# Shaping a minibinder against pyridoxamine 5'-phosphate oxidase

The target is pyridoxamine 5'-phosphate oxidase from Alphaproteobacteria: MKNPFKKFDNWFAYAKKKCAEDHTAFALATIDSKSQPHCRVVLLKKITKDGFVFFTNLNSNKGKHFLKNNKLAMCFYWHSIDRQIRIIGKGTLIKRKQSDKYFSTRLRGSQIGAWASDQSTNLKSRDQLVKKVDFYKKKYEGKKVPRPDYWQGIKIIPDEFEFWRQGKFRLHNRKLFYLESNSWKLKKLSP

The starting design is a minibinder of 64 residues: DEYSEYFFPETPKSLLFDLLVDFGYLGNYPSYSREDKRELERLAERIQRGDFDAFSELFDVLLR

Folding the sequences together gives this model.
């Protein structure tokens, strides 16, 4: 039985070695309360045996969308190596302990940045951003920086993978894996 | 196989991109000049080492 997670791991390792851009970056699609899709880039932080983990501010638009509709899509576009991986599935919050564990391993600058940033508020001036950084830097001086309650990990559990590779003369190679009766099926798609 | 179960290690570039995501400037990143991109990476390295005064300079570059 073919396992698309193994193929993903192979392509991800290849992208890590060869890709000029950040190979962990993917476009995340979310659906708002009016069934409107939205898309933005986030960073993959972990691959598990059954899913893909990223972190976000749950008060951001993407977090609010996810909390109301857990259907998610991912697109890794590795332009420099002419490959794409497209994934659809459903998100679930990881345990708070796991979010705490990951946050504790982040560099202090990233931890302070997570506190100082506000992805869901109105436009901020440069001076406001500097003040927020200074505030949290001082607040946690000499201490471990705790994870903000709104900063959490989401695991995307896939039910479809599409592996796309540009071929010579634009004869693209497209392979679709889809979950059917708890078993992965493979289908070759037209370019 | 099992090494994919660990969180990916943070680098100066991944720290930069985490900050770009968090502050809402990742969409701007392709439009920054090559020189500005190098400056952003150097500023992220300073932040990584605990030099948080580099945040002020980082925001200056982001707003160009």
């Amino acid at each position: 039985m073919k396992n698309p997670f193994k193929k993903f791991d192979n392509w991800f390792a290849y992208a890590k070695k060869k890709c000029a851009e950040d190979h962990t970056a993917f476009a995340l699609a979310t659906i708002d309360s009016k069934s409107q899709p939205h898309c933005r880039v986030v960073l993959l932080k972990k691959i598990t045996k059954d899913g893909f983990v990223f972190f976000t501010n749950l008060n951001s638009n993407k977090g609010k969308h996810f909390l109301k509709n857990n259907k998610l899509a991912m697109c890794f576009y590795w332009h420099s190596i002419d490959r794409q991986i497209r994934i659809i599935g459903k998100g679930t919050l990881i345990k708070r302990k796991q979010s705490d564990k990951y946050f504790s391993t982040r560099l202090r600058g990233s931890q302070i940045g997570a506190w100082a940033s506000d992805q869901s508020t109105n436009l901020k001036s440069r001076d406001q951003l500097v003040k927020k950084v200074d505030f949290y830097k001082k607040k946690y001086e000499g201490k471990k920086v705790p994870r903000p309650d709104y900063w959490q990990g989401i695991k995307i559990i896939p039910d479809e993978f599409e592996f796309w590779r540009q071929g010579k003369f634009r004869l693209h190679n497209r392979k679709l894996f889809y979950l059917e009766s708890n078993s992965w099926k493979l289908k070759k798609l037209s370019p | 196989d099992e090494y994919s179960e660990y969180f990916f290690p943070e680098t100066p570039k991944s720290l930069l991109f985490d900050l770009l995501v968090d502050f809402g400037y990742l969409g701007n990143y392709p439009s920054y000049s090559r020189e500005d991109k190098r400056e952003l990476e150097r500023l992220a390295e300073r932040i990584q080492r605990g030099d948080f005064d580099a945040f002020s300079e980082l925001f200056d570059v982001l707003l160009r």

The target's site includes a stretch from V41 to K49, where hydrophobic residues mix with lysines, and a loop bearing R106 and L107. It continues along a helix rich in small residues (G109, S110, G113, A114) and another presenting R126, L129, V130 and V133.

Nothing here is measured in a lab: both the structures and the outcomes are computed. Each variant is built on and compared with the best design so far, the working design, which changes only after a predicted gain.

## The binder's two ends

What does S to D at position 4, in the binder's opening loop, do? It is predicted to be tolerated, without benefit. Either residue only grazes the target near K46.

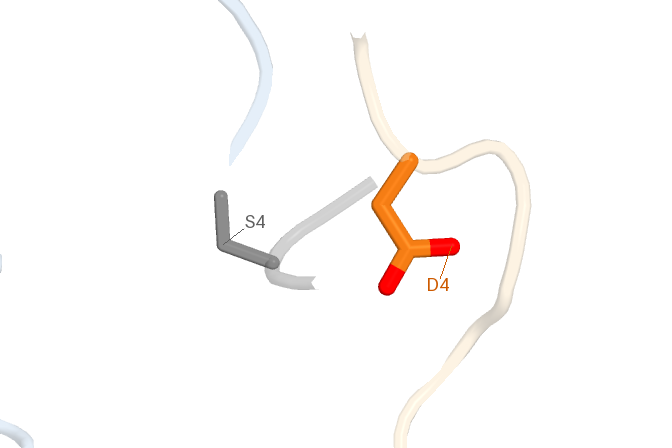
S to D at position 4, with the old binder overlaid on the new pose, the old side chain gray and the new orange; target residues, blue elsewhere, are too distant to draw. Dashes in these pictures mark polar contacts in a single prediction; the discussion ignores those that don't recur across predictions.

How about Y to F at position 25 in helix 2, with L to M at position 63 in helix 4? The pair outperforms in silico and is kept. Binder F25 brushes target L129, where tyrosine had no stable contact, and M63 lies against target S125 as well as R126. Either swap could be responsible.

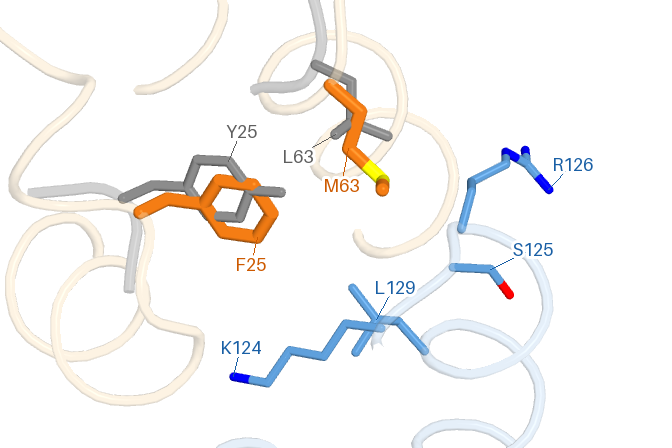
Y to F at position 25 and L to M at position 63, with target S125, R126 and L129.

What if the loop takes E to F at position 5 and F to W at position 8? The modelled interaction holds level. Position 5 gives up a hydrogen bond to the backbone of target K49. Tryptophan still meets target F12 and L44 but loses T24, I47 and the backbone hydrogen bond with K45, losses that the outcome does not reflect.

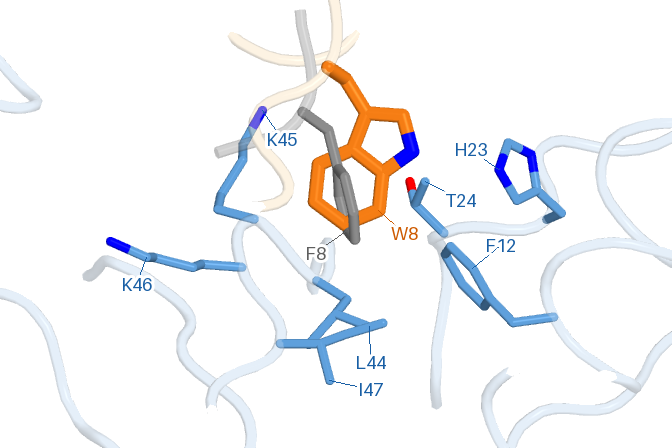
F to W at position 8, among target F12, T24, L44 and K45.

## The central helices and the neighbouring loop

Suppose helix 1 receives L to M at position 15, V to Q at position 21 and D to E at position 22: what follows? The result is a predicted gain, and all three join the working design. Position 15 shifts from target S110 to L107, and glutamine hydrogen-bonds to the backbone of target L43, which valine's side chain cannot do. Glutamate, one carbon longer than aspartate, adds a salt bridge with target R106, a hydrogen bond to W151 and contact with A114. Longer polar reach plausibly helps, though no swap is isolated.

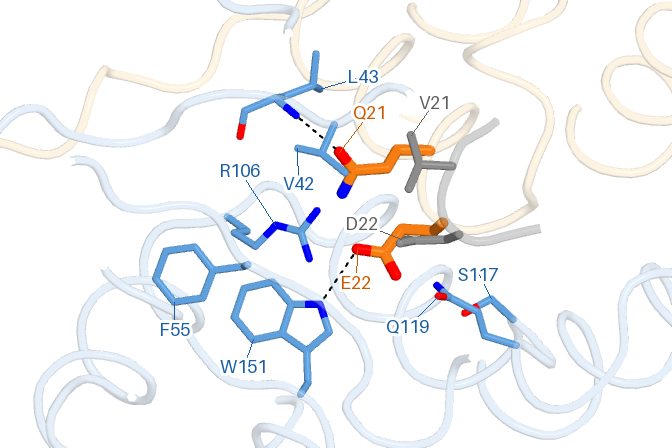
V to Q at position 21 and D to E at position 22, with target V42, L43, R106 and W151.

What comes of L to I at position 19, L to I at position 26 and F to H at position 55? Together they are predicted to destabilize the complex. Isoleucine branches closer to the backbone, and neither new residue holds a contact, whereas binder L26 rested on target V41 and L43. In helix 4, the more polar histidine keeps target V133 but loses G109. Poorer hydrophobic fit is a likely cause.

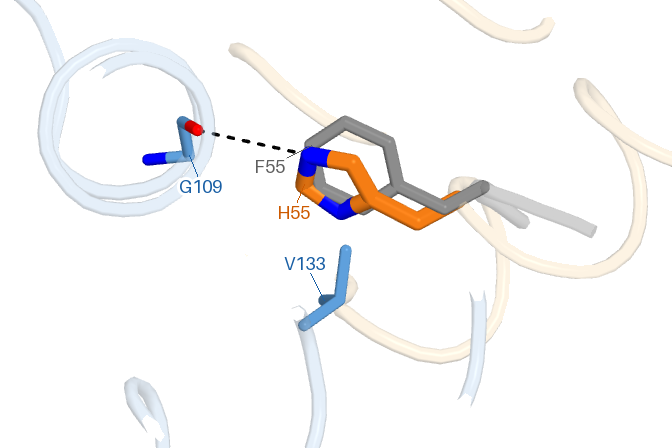
F to H at position 55, beside target G109 and V133.

Does anything change with D to K at position 1 and M to L at position 15? The prediction barely moves. The binder's first residue loses a glancing contact with target Q98, while leucine covers target L107, G109 and S110, apparently a fair substitute for methionine.

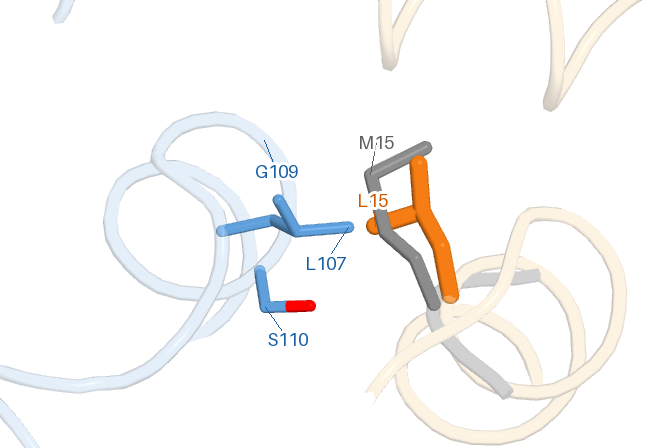
M to L at position 15, with target L107, G109 and S110.

And F to W at position 7, in the loop? This swap is predicted to be tolerated. The larger ring keeps target K45, K46, F55 and Y102 and adds V53, so there seems to be spare room, with no reward for filling it.

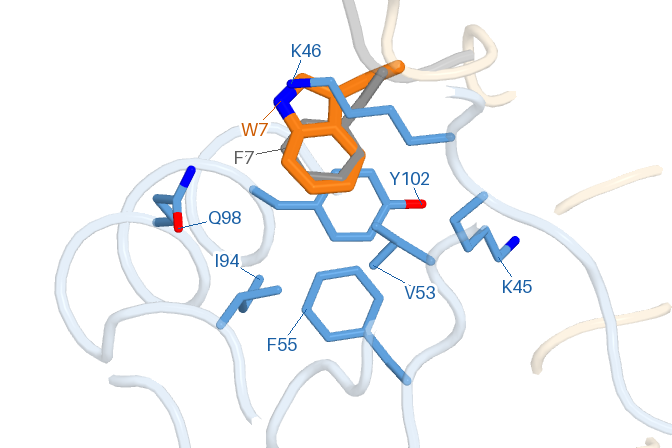
F to W at position 7, among target K45, K46, V53, F55 and Y102.

How does helix 1 respond to E to D at position 22 and F to W at position 23? The modelled interaction gets weaker. The shorter acid loses its bonds to target R106, Q119 and W151, and tryptophan loses the close fit against target G113 and A116. Binder helix 4 also sheds contacts. Lost reach, added bulk or both may be to blame.

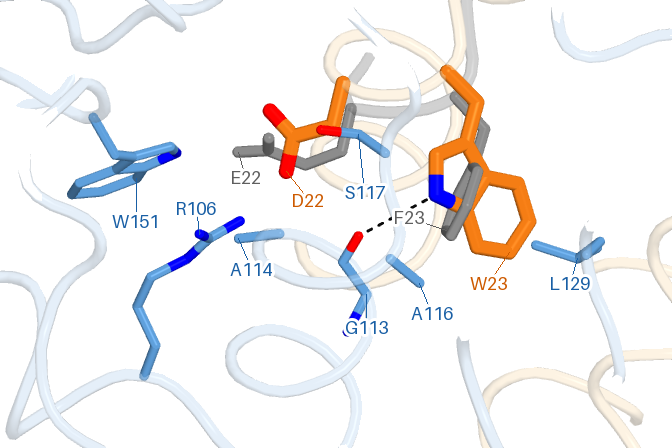
E to D at position 22 and F to W at position 23, with target R106, G113, A116 and W151.

## The opening loop and helix 4

What would you expect from F to Y at position 7, L to E at position 19 and D to N at position 53? This variant is predicted to be severely damaging. Tyrosine keeps the same neighbours, and position 53 stays off the target. Position 19 now carries a charge near target S110 and G113, and binder F59 loses target V130 and V133. An unpartnered charge may disturb the fit, but that is an inference.

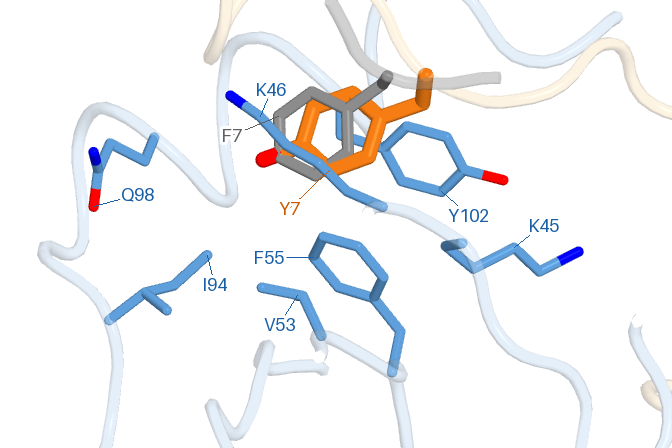
F to Y at position 7, with target K45, K46, F55 and Y102.

What if F to Y at position 7 comes instead with S to A at position 56? Now the modelled interaction gets stronger, and both are carried forward. The contacts do not explain it: the ring keeps its partners, and position 56 still skims target R126 and V130. Tyrosine alone is therefore unlikely to account for the previous loss.

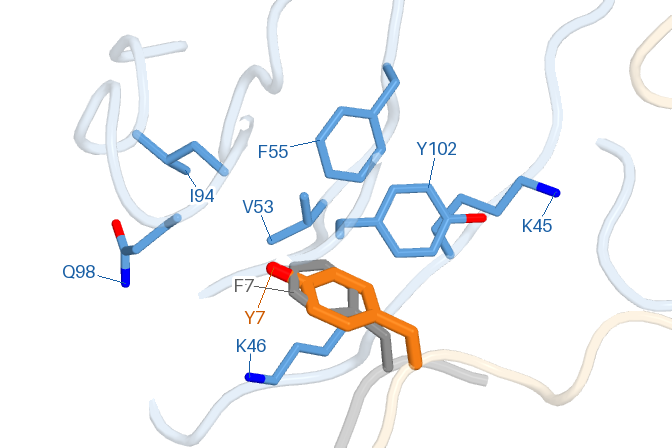
F to Y at position 7, surrounded by target K45, K46, F55 and Y102.

How does Y to D at position 6 fare alone? It is predicted to be advantageous and enters the working design. Both residues make only light contact with target K45 and K46. An acid may suit those lysines, or removing an exposed ring may help; no new salt bridge appears.

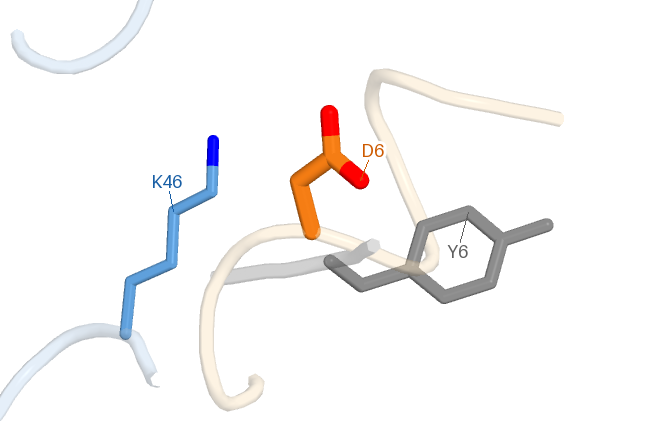
Y to D at position 6, near target K46.

What about A to Q at position 56? It underperforms in silico. In the working design, alanine now sits against target V130, and glutamine does too, so the contacts offer no clear cause. This spot may prefer a small side chain.

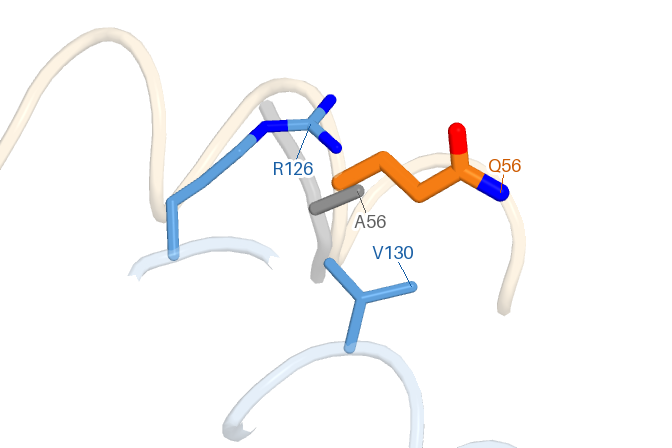
A to Q at position 56, with target R126 and V130.

Does Y to L at position 3 matter? The predicted effect is neutral. Leucine meets target D9 where tyrosine had no lasting partner, but a hydrocarbon probably gains little beside an acid.

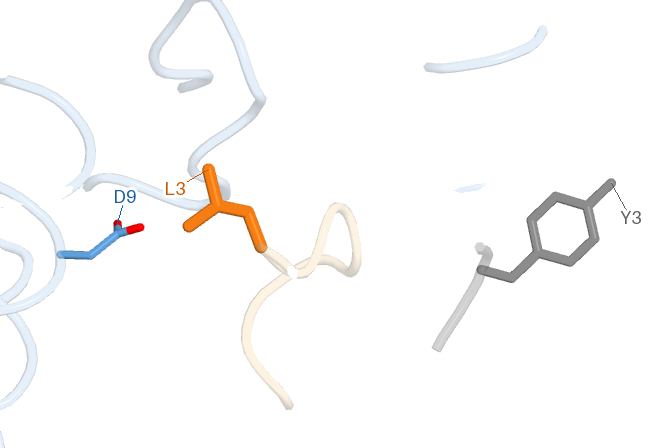
Y to L at position 3 near target D9, with the old binder overlaid on the new pose.

## Around target K45 and L107

What happens with D to S at position 18 in helix 1 and Q to A at position 48 in helix 3? They are predicted to stabilize the complex, and both stay. Serine trades salt bridges with target K45 and R106 for a hydrogen bond to K45, while alanine largely withdraws from target L107. With binder E10 and E22 also near target R106, another acid may be surplus, though the two swaps cannot be separated.

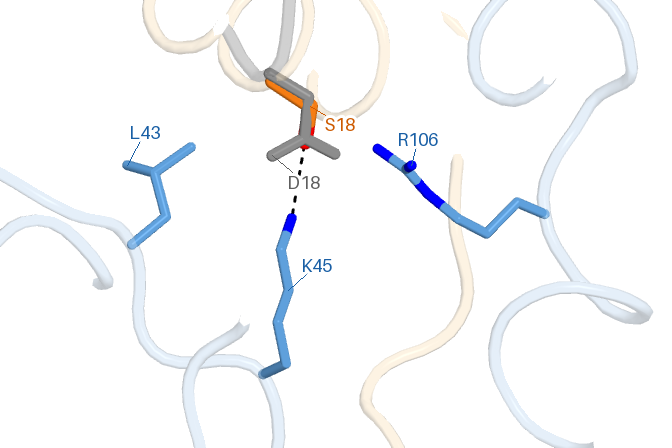
D to S at position 18, with target L43, K45 and R106.

Where do D to Q at position 6 and F to I at position 8 lead? The variant performs about equally in silico. Isoleucine preserves the backbone hydrogen bond with target K45 and still nestles against F12, T24 and L44. Glutamine stays peripheral, which suggests that position 6 need not be charged.

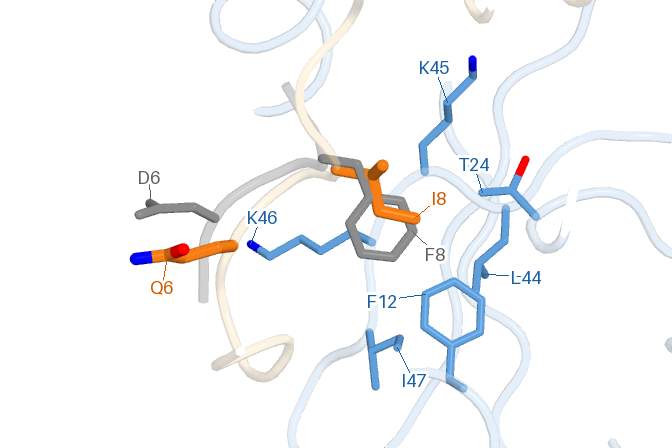
D to Q at position 6 and F to I at position 8, with target F12, T24, L44, K45 and K46.

And Y to I at position 7 with S to K at position 18? Here comes a large predicted loss. Isoleucine retains target Y102 but loses K45, K46 and F55, while lysine brings positive charge close to target K45 and R106. Lost ring packing and repulsion could both contribute.

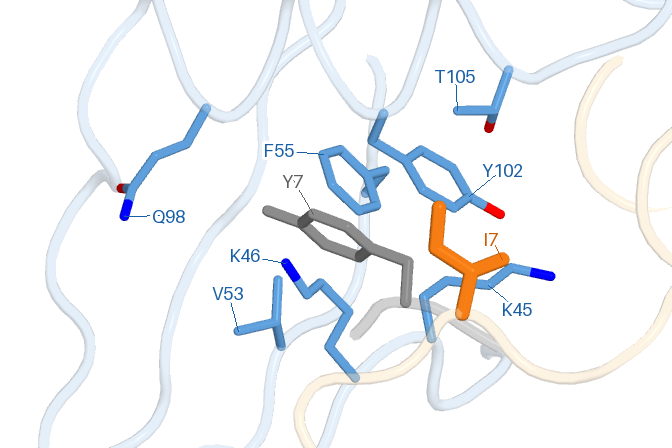
Y to I at position 7, among target K45, K46, F55 and Y102.

What do Y to F at position 7 and M to L at position 15 bring? They are predicted to be tolerated, leaving the working design as it is. Phenylalanine keeps the ring's contacts and leucine keeps target L107 and G109. The hydroxyl looks dispensable, hinting that binder A56 mattered in the earlier paired gain.

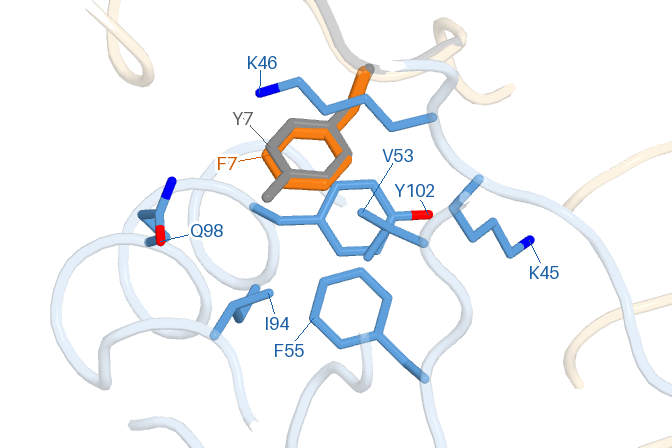
Y to F at position 7, beside target K45, K46, F55 and Y102.

## The whole interface

The best design is the one that gains S18 and A48, and it also carries D6, Y7, M15, Q21, E22, F25, A56 and M63. It far outperforms the start in silico, with a confidently predicted interface.

Its sequence is: DEYSEDYFPETPKSMLFSLLQEFGFLGNYPSYSREDKRELERLAERIARGDFDAFAELFDVLMR

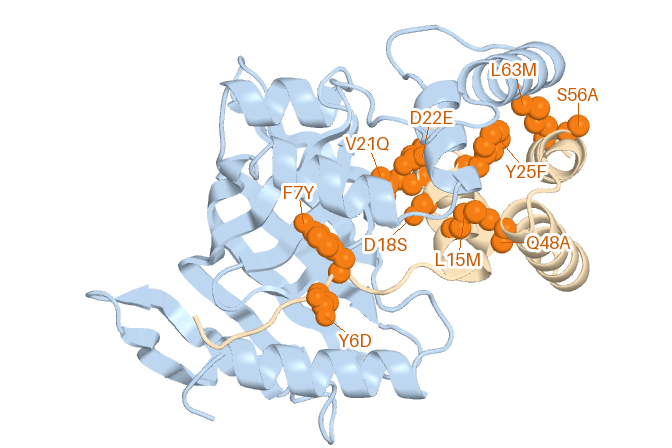
The final complex, with the target pale blue, the binder pale orange and side chains that differ from the start as orange spheres.

So what does this target want? In the binder's loop, the predictions favor an aromatic ring at position 7 against target F55 and Y102, and a hydrophobic residue at position 8 toward target F12 and L44. Aspartate is preferred to tyrosine at position 6. Binder E10, never varied, pairs with target R106.

In helix 1, they favor methionine or leucine at 15, a small neutral residue at 18, glutamine at 21 to reach the backbone of target L43, and glutamate at 22 to reach target R106 and W151. Binder F23, L26, F52, F55 and F59 supply a broad hydrophobic face, with a small residue at 56 and with D60 and M63 beside target R126.

The predictions argue directly against glutamine at 56. With less certainty, because these swaps come in combinations, they also argue against a positive charge at 18, an acid at 19, a shorter acid at 22, tryptophan at 23, isoleucine at 19 or 26, histidine at 55 and losing the ring at 7.